# Minibinder variants against an ArnR1-like winged helix-turn-helix domain

The site on this ArnR1-like winged helix-turn-helix domain-containing protein poses a problem of mixed chemistry. Lysines and arginines lie among aromatic rings, hydroxyl groups and an aspartate, so a binder must cover nonpolar surface without stranding polar groups away from water. The starting design is an 89-residue minibinder.

Target sequence: MRGPESRSRWEIILDILRVTSEGEGRAKKTRIMQYAYLDWRNFQRHFGFLQEKEFISDHTDPKEGTSYYLTERGIDLMGRLNAVQKMLR

Starting design: QKKLKKNKSMKAIFKLVKENPELDDVLEDLGSFMLNSPDFDPNGDIIDDEFNDFLLVAVKAFYETFAKTGDPEKGYKEAFKALEKAKSQ

Co-folded model of the target and the binder:
Amino acid sequence: MRGPESRSRWEIILDILRVTSEGEGRAKKTRIMQYAYLDWRNFQRHFGFLQEKEFISDHTDPKEGTSYYLTERGIDLMGRLNAVQKMLR
Amino acid sequence: QKKLKKNKSMKAIFKLVKENPELDDVLEDLGSFMLNSPDFDPNGDIIDDEFNDFLLVAVKAFYETFAKTGDPEKGYKEAFKALEKAKSQ
Repeated sequence: MRGPESRSRWEIILDILRVTSEGEGRAKKTRIMQYAYLDWRNFQRHFGFLQEKEFISDHTDPKEGTSYYLTERGIDLMGRLNAVQKMLR
Repeated sequence: QKKLKKNKSMKAIFKLVKENPELDDVLEDLGSFMLNSPDFDPNGDIIDDEFNDFLLVAVKAFYETFAKTGDPEKGYKEAFKALEKAKSQ
């Protein structure tokens, strides 16, 4: 079930973490935002939080630009939220 | 139909970036400018739907100019002009 307007904050965070992880260190913000079903301002609110708390970090390549990946903390958070989601089913 | 308007601008943006991957960094630059520039929305009056509409206007202006000239600096110049025009309504 994917209703972007019906998701709680932790479900939105989990979606962002999943999409970022699937990018295998090459995820662009636009792709993450699109696949997490967010508009720009709502995306930046949640993504900014994840960057500030060091769940997501970045890498800038002169040719490829900036890409995003999960830190060890981010991988741990994603696993915990996955477990919560399974329990609530 | 507020839900359709909100989704419509972001859908158009994502389609443009999917069809023109070079616009990914452009979208990030323009969106970040709009979000972070104290001059763009000094009073905080722009609601999410307007933000998405302005972002689409800017990305389209960049794209159309870049398609004609091949010059990204001219693309950004026209995008910022389009933003100022749209904001002044």

All structures and binding outcomes here are computed, not measured. Target residues are labelled as such; all others belong to the binder.

## The three binder helices

Round 1 introduces M10W in helix 1, and predicted affinity stands below that of the starting design. M10 rests against target D39. The bulky, rigid indole may not fit where flexible methionine does, although the variant yields no reliable pose to confirm this.

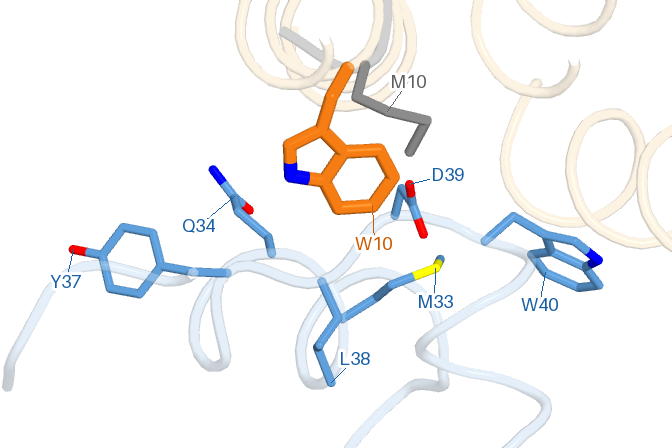
M10W near target D39 and W40, with the old side chain gray, the new one orange and target residues blue. Dashes in these pictures mark polar contacts in a single prediction; some don't hold up in repeat predictions, and the text doesn't count them.

In round 2, the helix 3 variant D48S/L55F is predicted to perform worse than the start. D48 forms a salt bridge with target R41, despite the nearby negative charge of target D39, and L55 lies against target W40. The variant cannot be placed with confidence; lost charge, added bulk or both could be responsible.

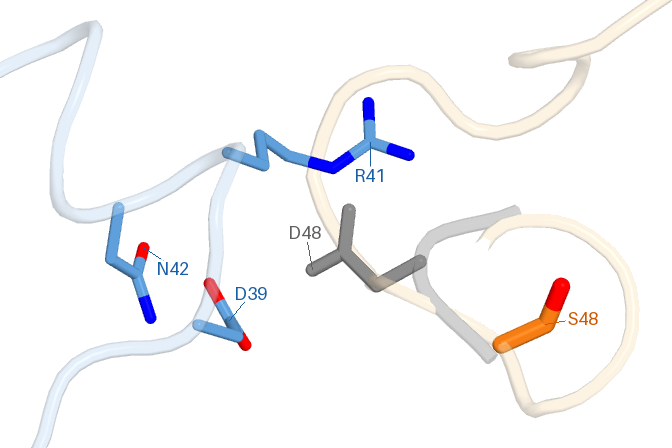
D48S with target D39, R41 and N42.

Round 3 tests D25Y in helix 2, and the computed effect on binding is a reduction. D25 only grazes target G65, and the variant's pose is uncertain, so the contacts leave this result unexplained.

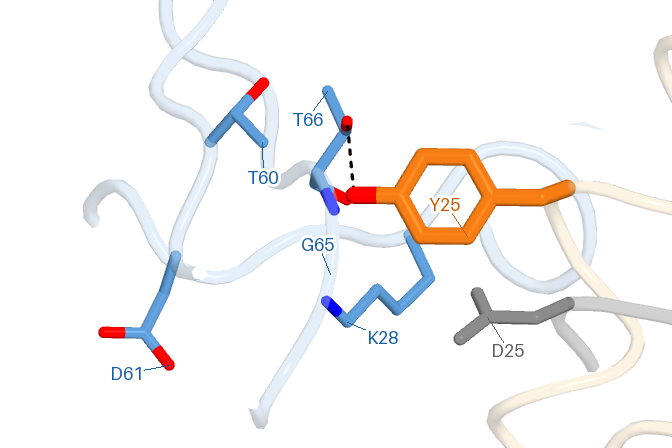
D25Y with target K28, G65 and T66.

In round 4, F14Y shows poorer predicted binding. F14, in helix 1, nestles against target T30, M33 and Q34. No dependable pose emerges with tyrosine, whose hydroxyl may be crowded or costly to bury. The start remains the best design so far.

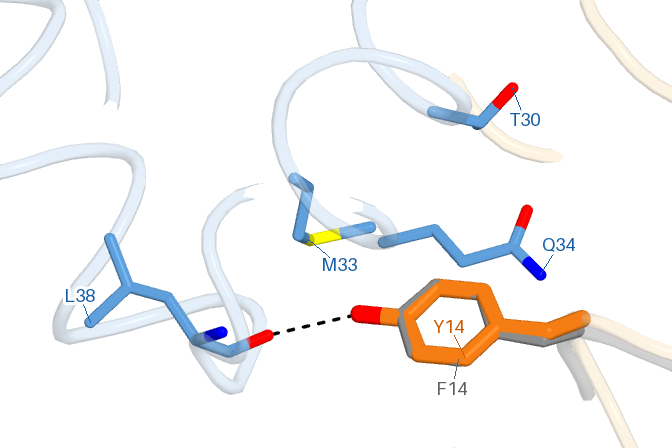
F14Y with target T30, M33 and Q34.

## The N-terminal loop and helix 1

Round 5 introduces K6H, a predicted winner by a wide margin. In the N-terminal loop, K6 has no lasting contact, whereas H6 lies against target Q34 and Y37 and hydrogen-bonds to the backbone of target Q34. The imidazole probably suits this spot by combining a flat face with a polar edge. Elsewhere, L4 gains contact with target R7, and L35 loses contact with target Q44. K6H is carried forward.

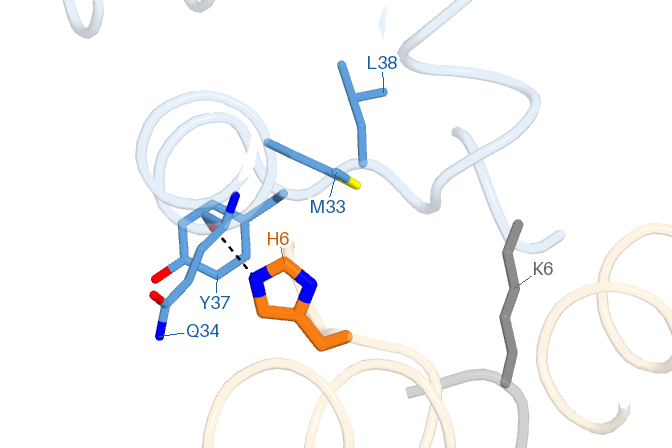
K6H with target Q34 and Y37, the old binder laid onto the new pose.

After L4F/F14L in round 6, predicted affinity stands far below that of the best design so far. Beforehand, L4 touches target R7 and Y37, and F14 spans target T30, M33 and Q34; afterwards, no pose is trustworthy. A ring at position 4 may crowd the loop, or leucine may underfill position 14, but the two effects cannot be separated.

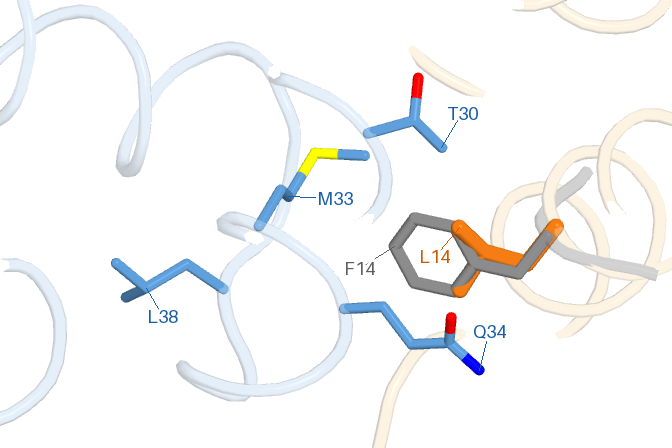
F14L with target T30, M33 and Q34.

## Helix 2 and the acidic contacts

In round 7, the helix 2 variant E28G/S32Q is predicted to perform better than the best design so far. Glycine gives up the salt bridge from E28 to target K29, and Q32, like the serine before it, only brushes the target. D24, however, gains a salt bridge to target K29, a hydrogen bond to that residue's backbone and contact with target K28. Removing E28 may free the lysine for a better-placed partner, though neither mutation is tested alone. Both are retained.

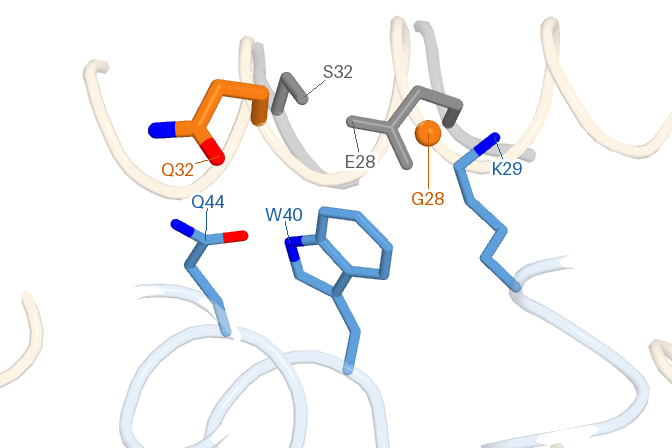
E28G/S32Q with target K29, W40 and Q44.

Round 8 tests D24E/L35I, also in helix 2, and the modelled effect on binding is a reduction. E24 keeps its hydrogen bonds but loses the salt bridge to target K29, while neighboring D25 loses its links to target K29 and T66. I35 retains contact with target W40 and Q44 but, unlike leucine, misses target R41. Either the longer acid or the altered branching could contribute.

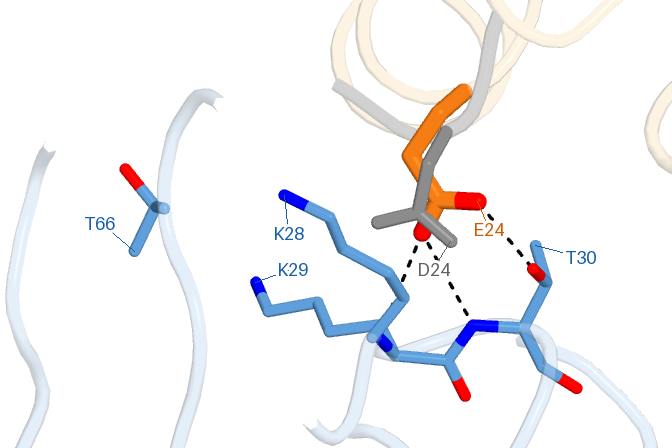
D24E with target K28, K29, T30 and T66.

In round 9, L27A shows poorer predicted binding. L27 sits against target T30, whereas alanine merely skims target W40. The pose shifts, and H6 trades its hydrogen bond to the backbone of target Q34 for one to target L38. Position 27 appears to need enough nonpolar bulk to seat helix 2.

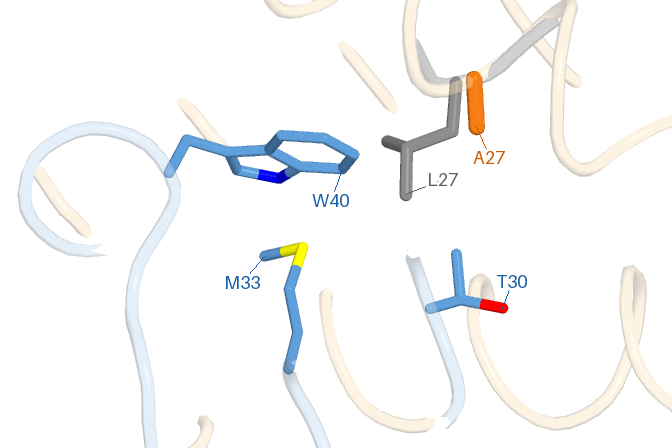
L27A with target T30, M33 and W40.

Round 10 introduces D48E, which counts as neutral for predicted binding. Both acids pair with target R41 and lie near the like charge of target D39. E48 adds packing against target R41, but the I47 backbone loses its hydrogen bond to that arginine, so gains and losses may cancel. D48 stays.

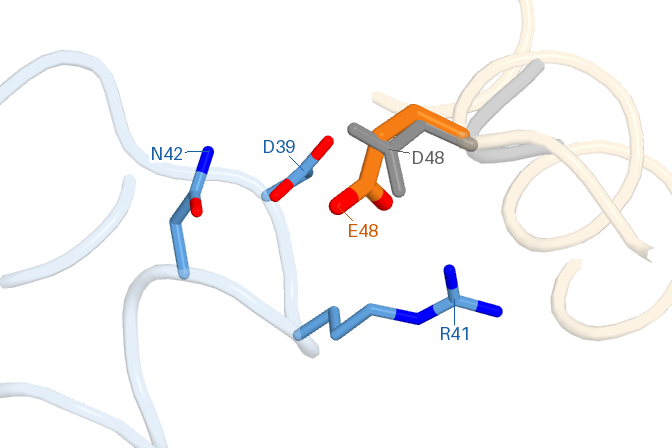
D48E with target D39, R41 and N42.

After D24S/D25G in round 11, expected affinity falls far below that of the best design so far. Both aspartates pair with target K29; D24 also hydrogen-bonds to target T30, and D25 to the backbone of target T66. Without them the binder has no reliable placement, which suggests that the acidic pair anchors helix 2. Glycine may also loosen the helix.

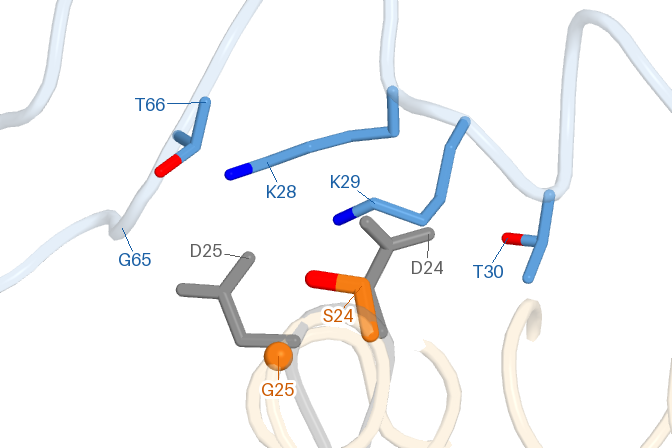
D24S/D25G with target K29, T30 and T66, the variant laid onto the earlier design's pose.

In round 12, L27V/Q32N is modelled to outperform the best design so far. Valine preserves the contact with target T30 that alanine loses, and N32, like Q32, only grazes target W40 and Q44. These essentially unchanged contacts do not explain the gain. Both mutations are carried forward.

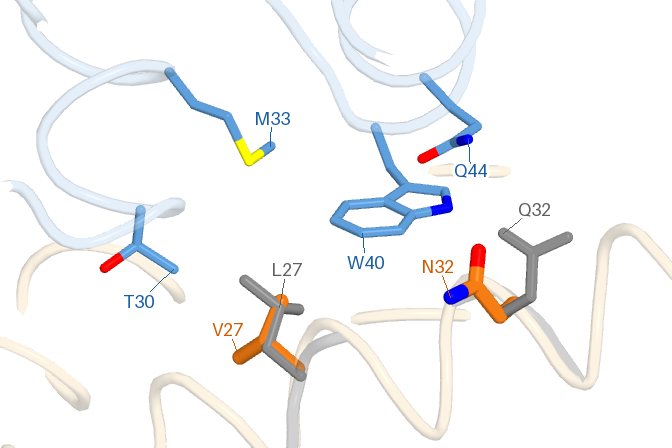
L27V/Q32N with target T30, W40 and Q44.

## The loops and their neighboring helices

Round 13 tests D24E/I47V, and the computed effect on binding is a large reduction. E24 again lacks the salt bridge to target K29, and D25 again releases target K29 and T66. In the loop before helix 3, V47 loses the backbone hydrogen bond that I47 makes to target R41. Two polar anchors weaken together, so neither mutation takes sole blame.

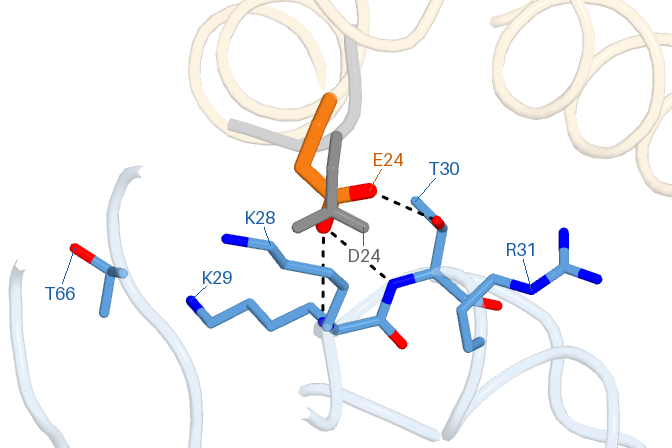
D24E with target K29, T30, R31 and T66.

In round 14, the helix 3 variant F51D shows poorer predicted binding. F51 lies against target W40 and R41. Aspartate replaces that packing with a salt bridge to target R41, while the I46 and I47 backbones lose their hydrogen bonds to the same arginine. The new charge pair apparently cannot repay these losses.

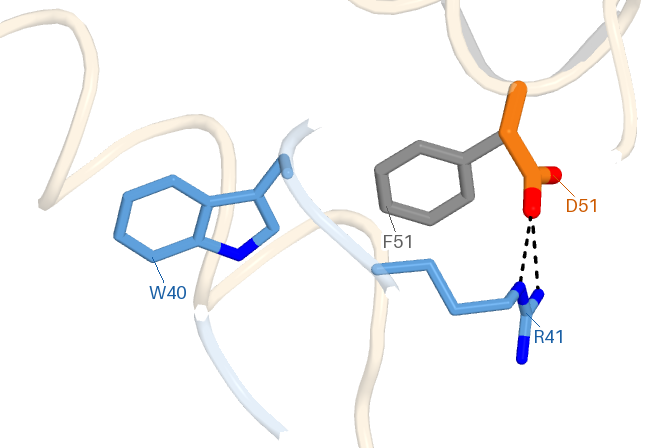
F51D with target W40 and R41.

Round 15 introduces F14Y/I46W, a predicted loser by a wide margin. Y14 lacks the contact that F14 makes with target M33. W46 exchanges the loop's backbone hydrogen bond to target R41 for packing against target R2, G3, P4 and D39. The binder shifts, and H6 loses its hydrogen bond and its contact with target Y37. F14Y is unfavorable alone in round 4, but the share due to I46W is unknown.

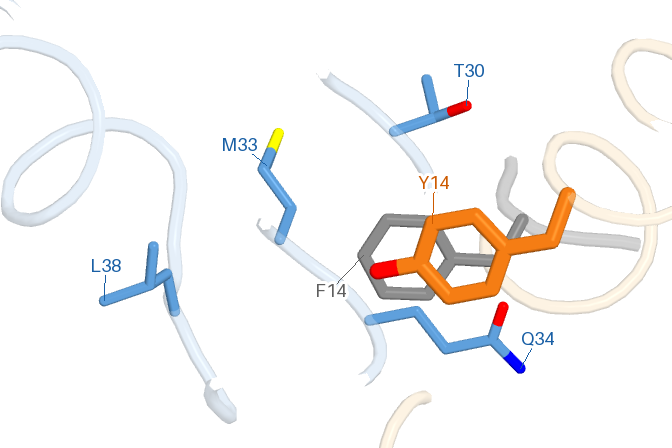
F14Y with target T30, M33, Q34 and L38.

After D24E/A61Y in round 16, predicted affinity stands far below that of the best design so far. Position 61, in helix 3, makes no persistent target contact with either side chain. Once more, positions 24 and 25 both lose their salt bridges to target K29. This recurrence suggests that glutamate's extra methylene disturbs the network, although D24E is never tested alone.

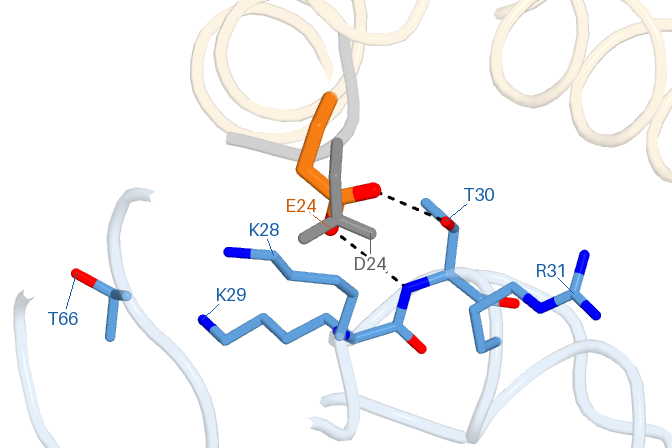
D24E with target K28, K29, T30 and T66.

In round 17, H6F/I46V is predicted to perform worse than the best design so far. F6 covers target Q34, Y37 and L38 as histidine does, but its ring cannot supply the hydrogen bond. V46 keeps its backbone hydrogen bond to target R41, while I47 loses its own. Either missing bond could account for the decline.

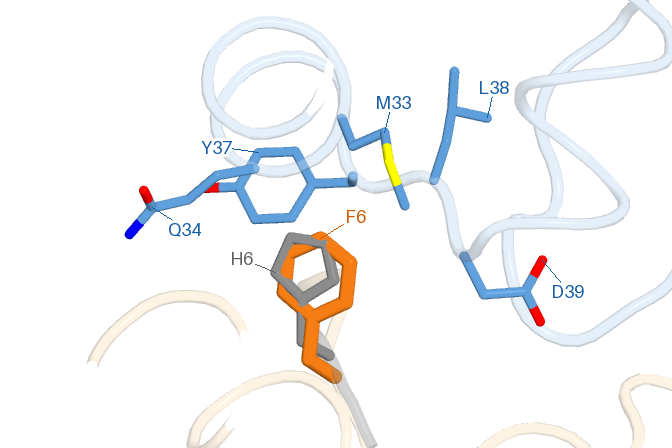
H6F with target Q34, Y37 and L38.

## The whole interface

The best design overall is that of round 12, carrying K6H/L27V/E28G/S32N relative to the start. It is predicted to bind far better than the starting design, with a confidently modelled interface.

Final design: QKKLKHNKSMKAIFKLVKENPELDDVVGDLGNFMLNSPDFDPNGDIIDDEFNDFLLVAVKAFYETFAKTGDPEKGYKEAFKALEKAKSQ

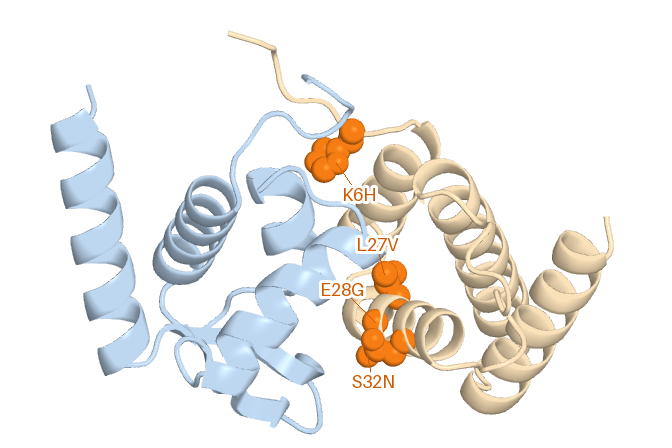
The final complex, with the target pale blue, the binder pale orange and side chains that differ from the start as orange spheres.

The predictions favor a ring that can also hydrogen-bond at position 6, namely histidine, beside target Q34 and Y37. They favor aspartates at 24 and 25 around target K29, T30 and T66, and they accept either acid at 48, which shares target R41 with the backbone of residues 46 and 47. Nonpolar contacts complete the modelled interface: phenylalanine at 14 over target M33, a medium aliphatic residue at 27 against target T30, and L35, F51 and L55 around target W40. Position 28 needs no charge.

The predictions disfavor lengthening or removing the acid at 24, shrinking 27 to alanine, adding a hydroxyl at 14, replacing the ring at 51 with an acid, and placing large aromatics at 10 or 25.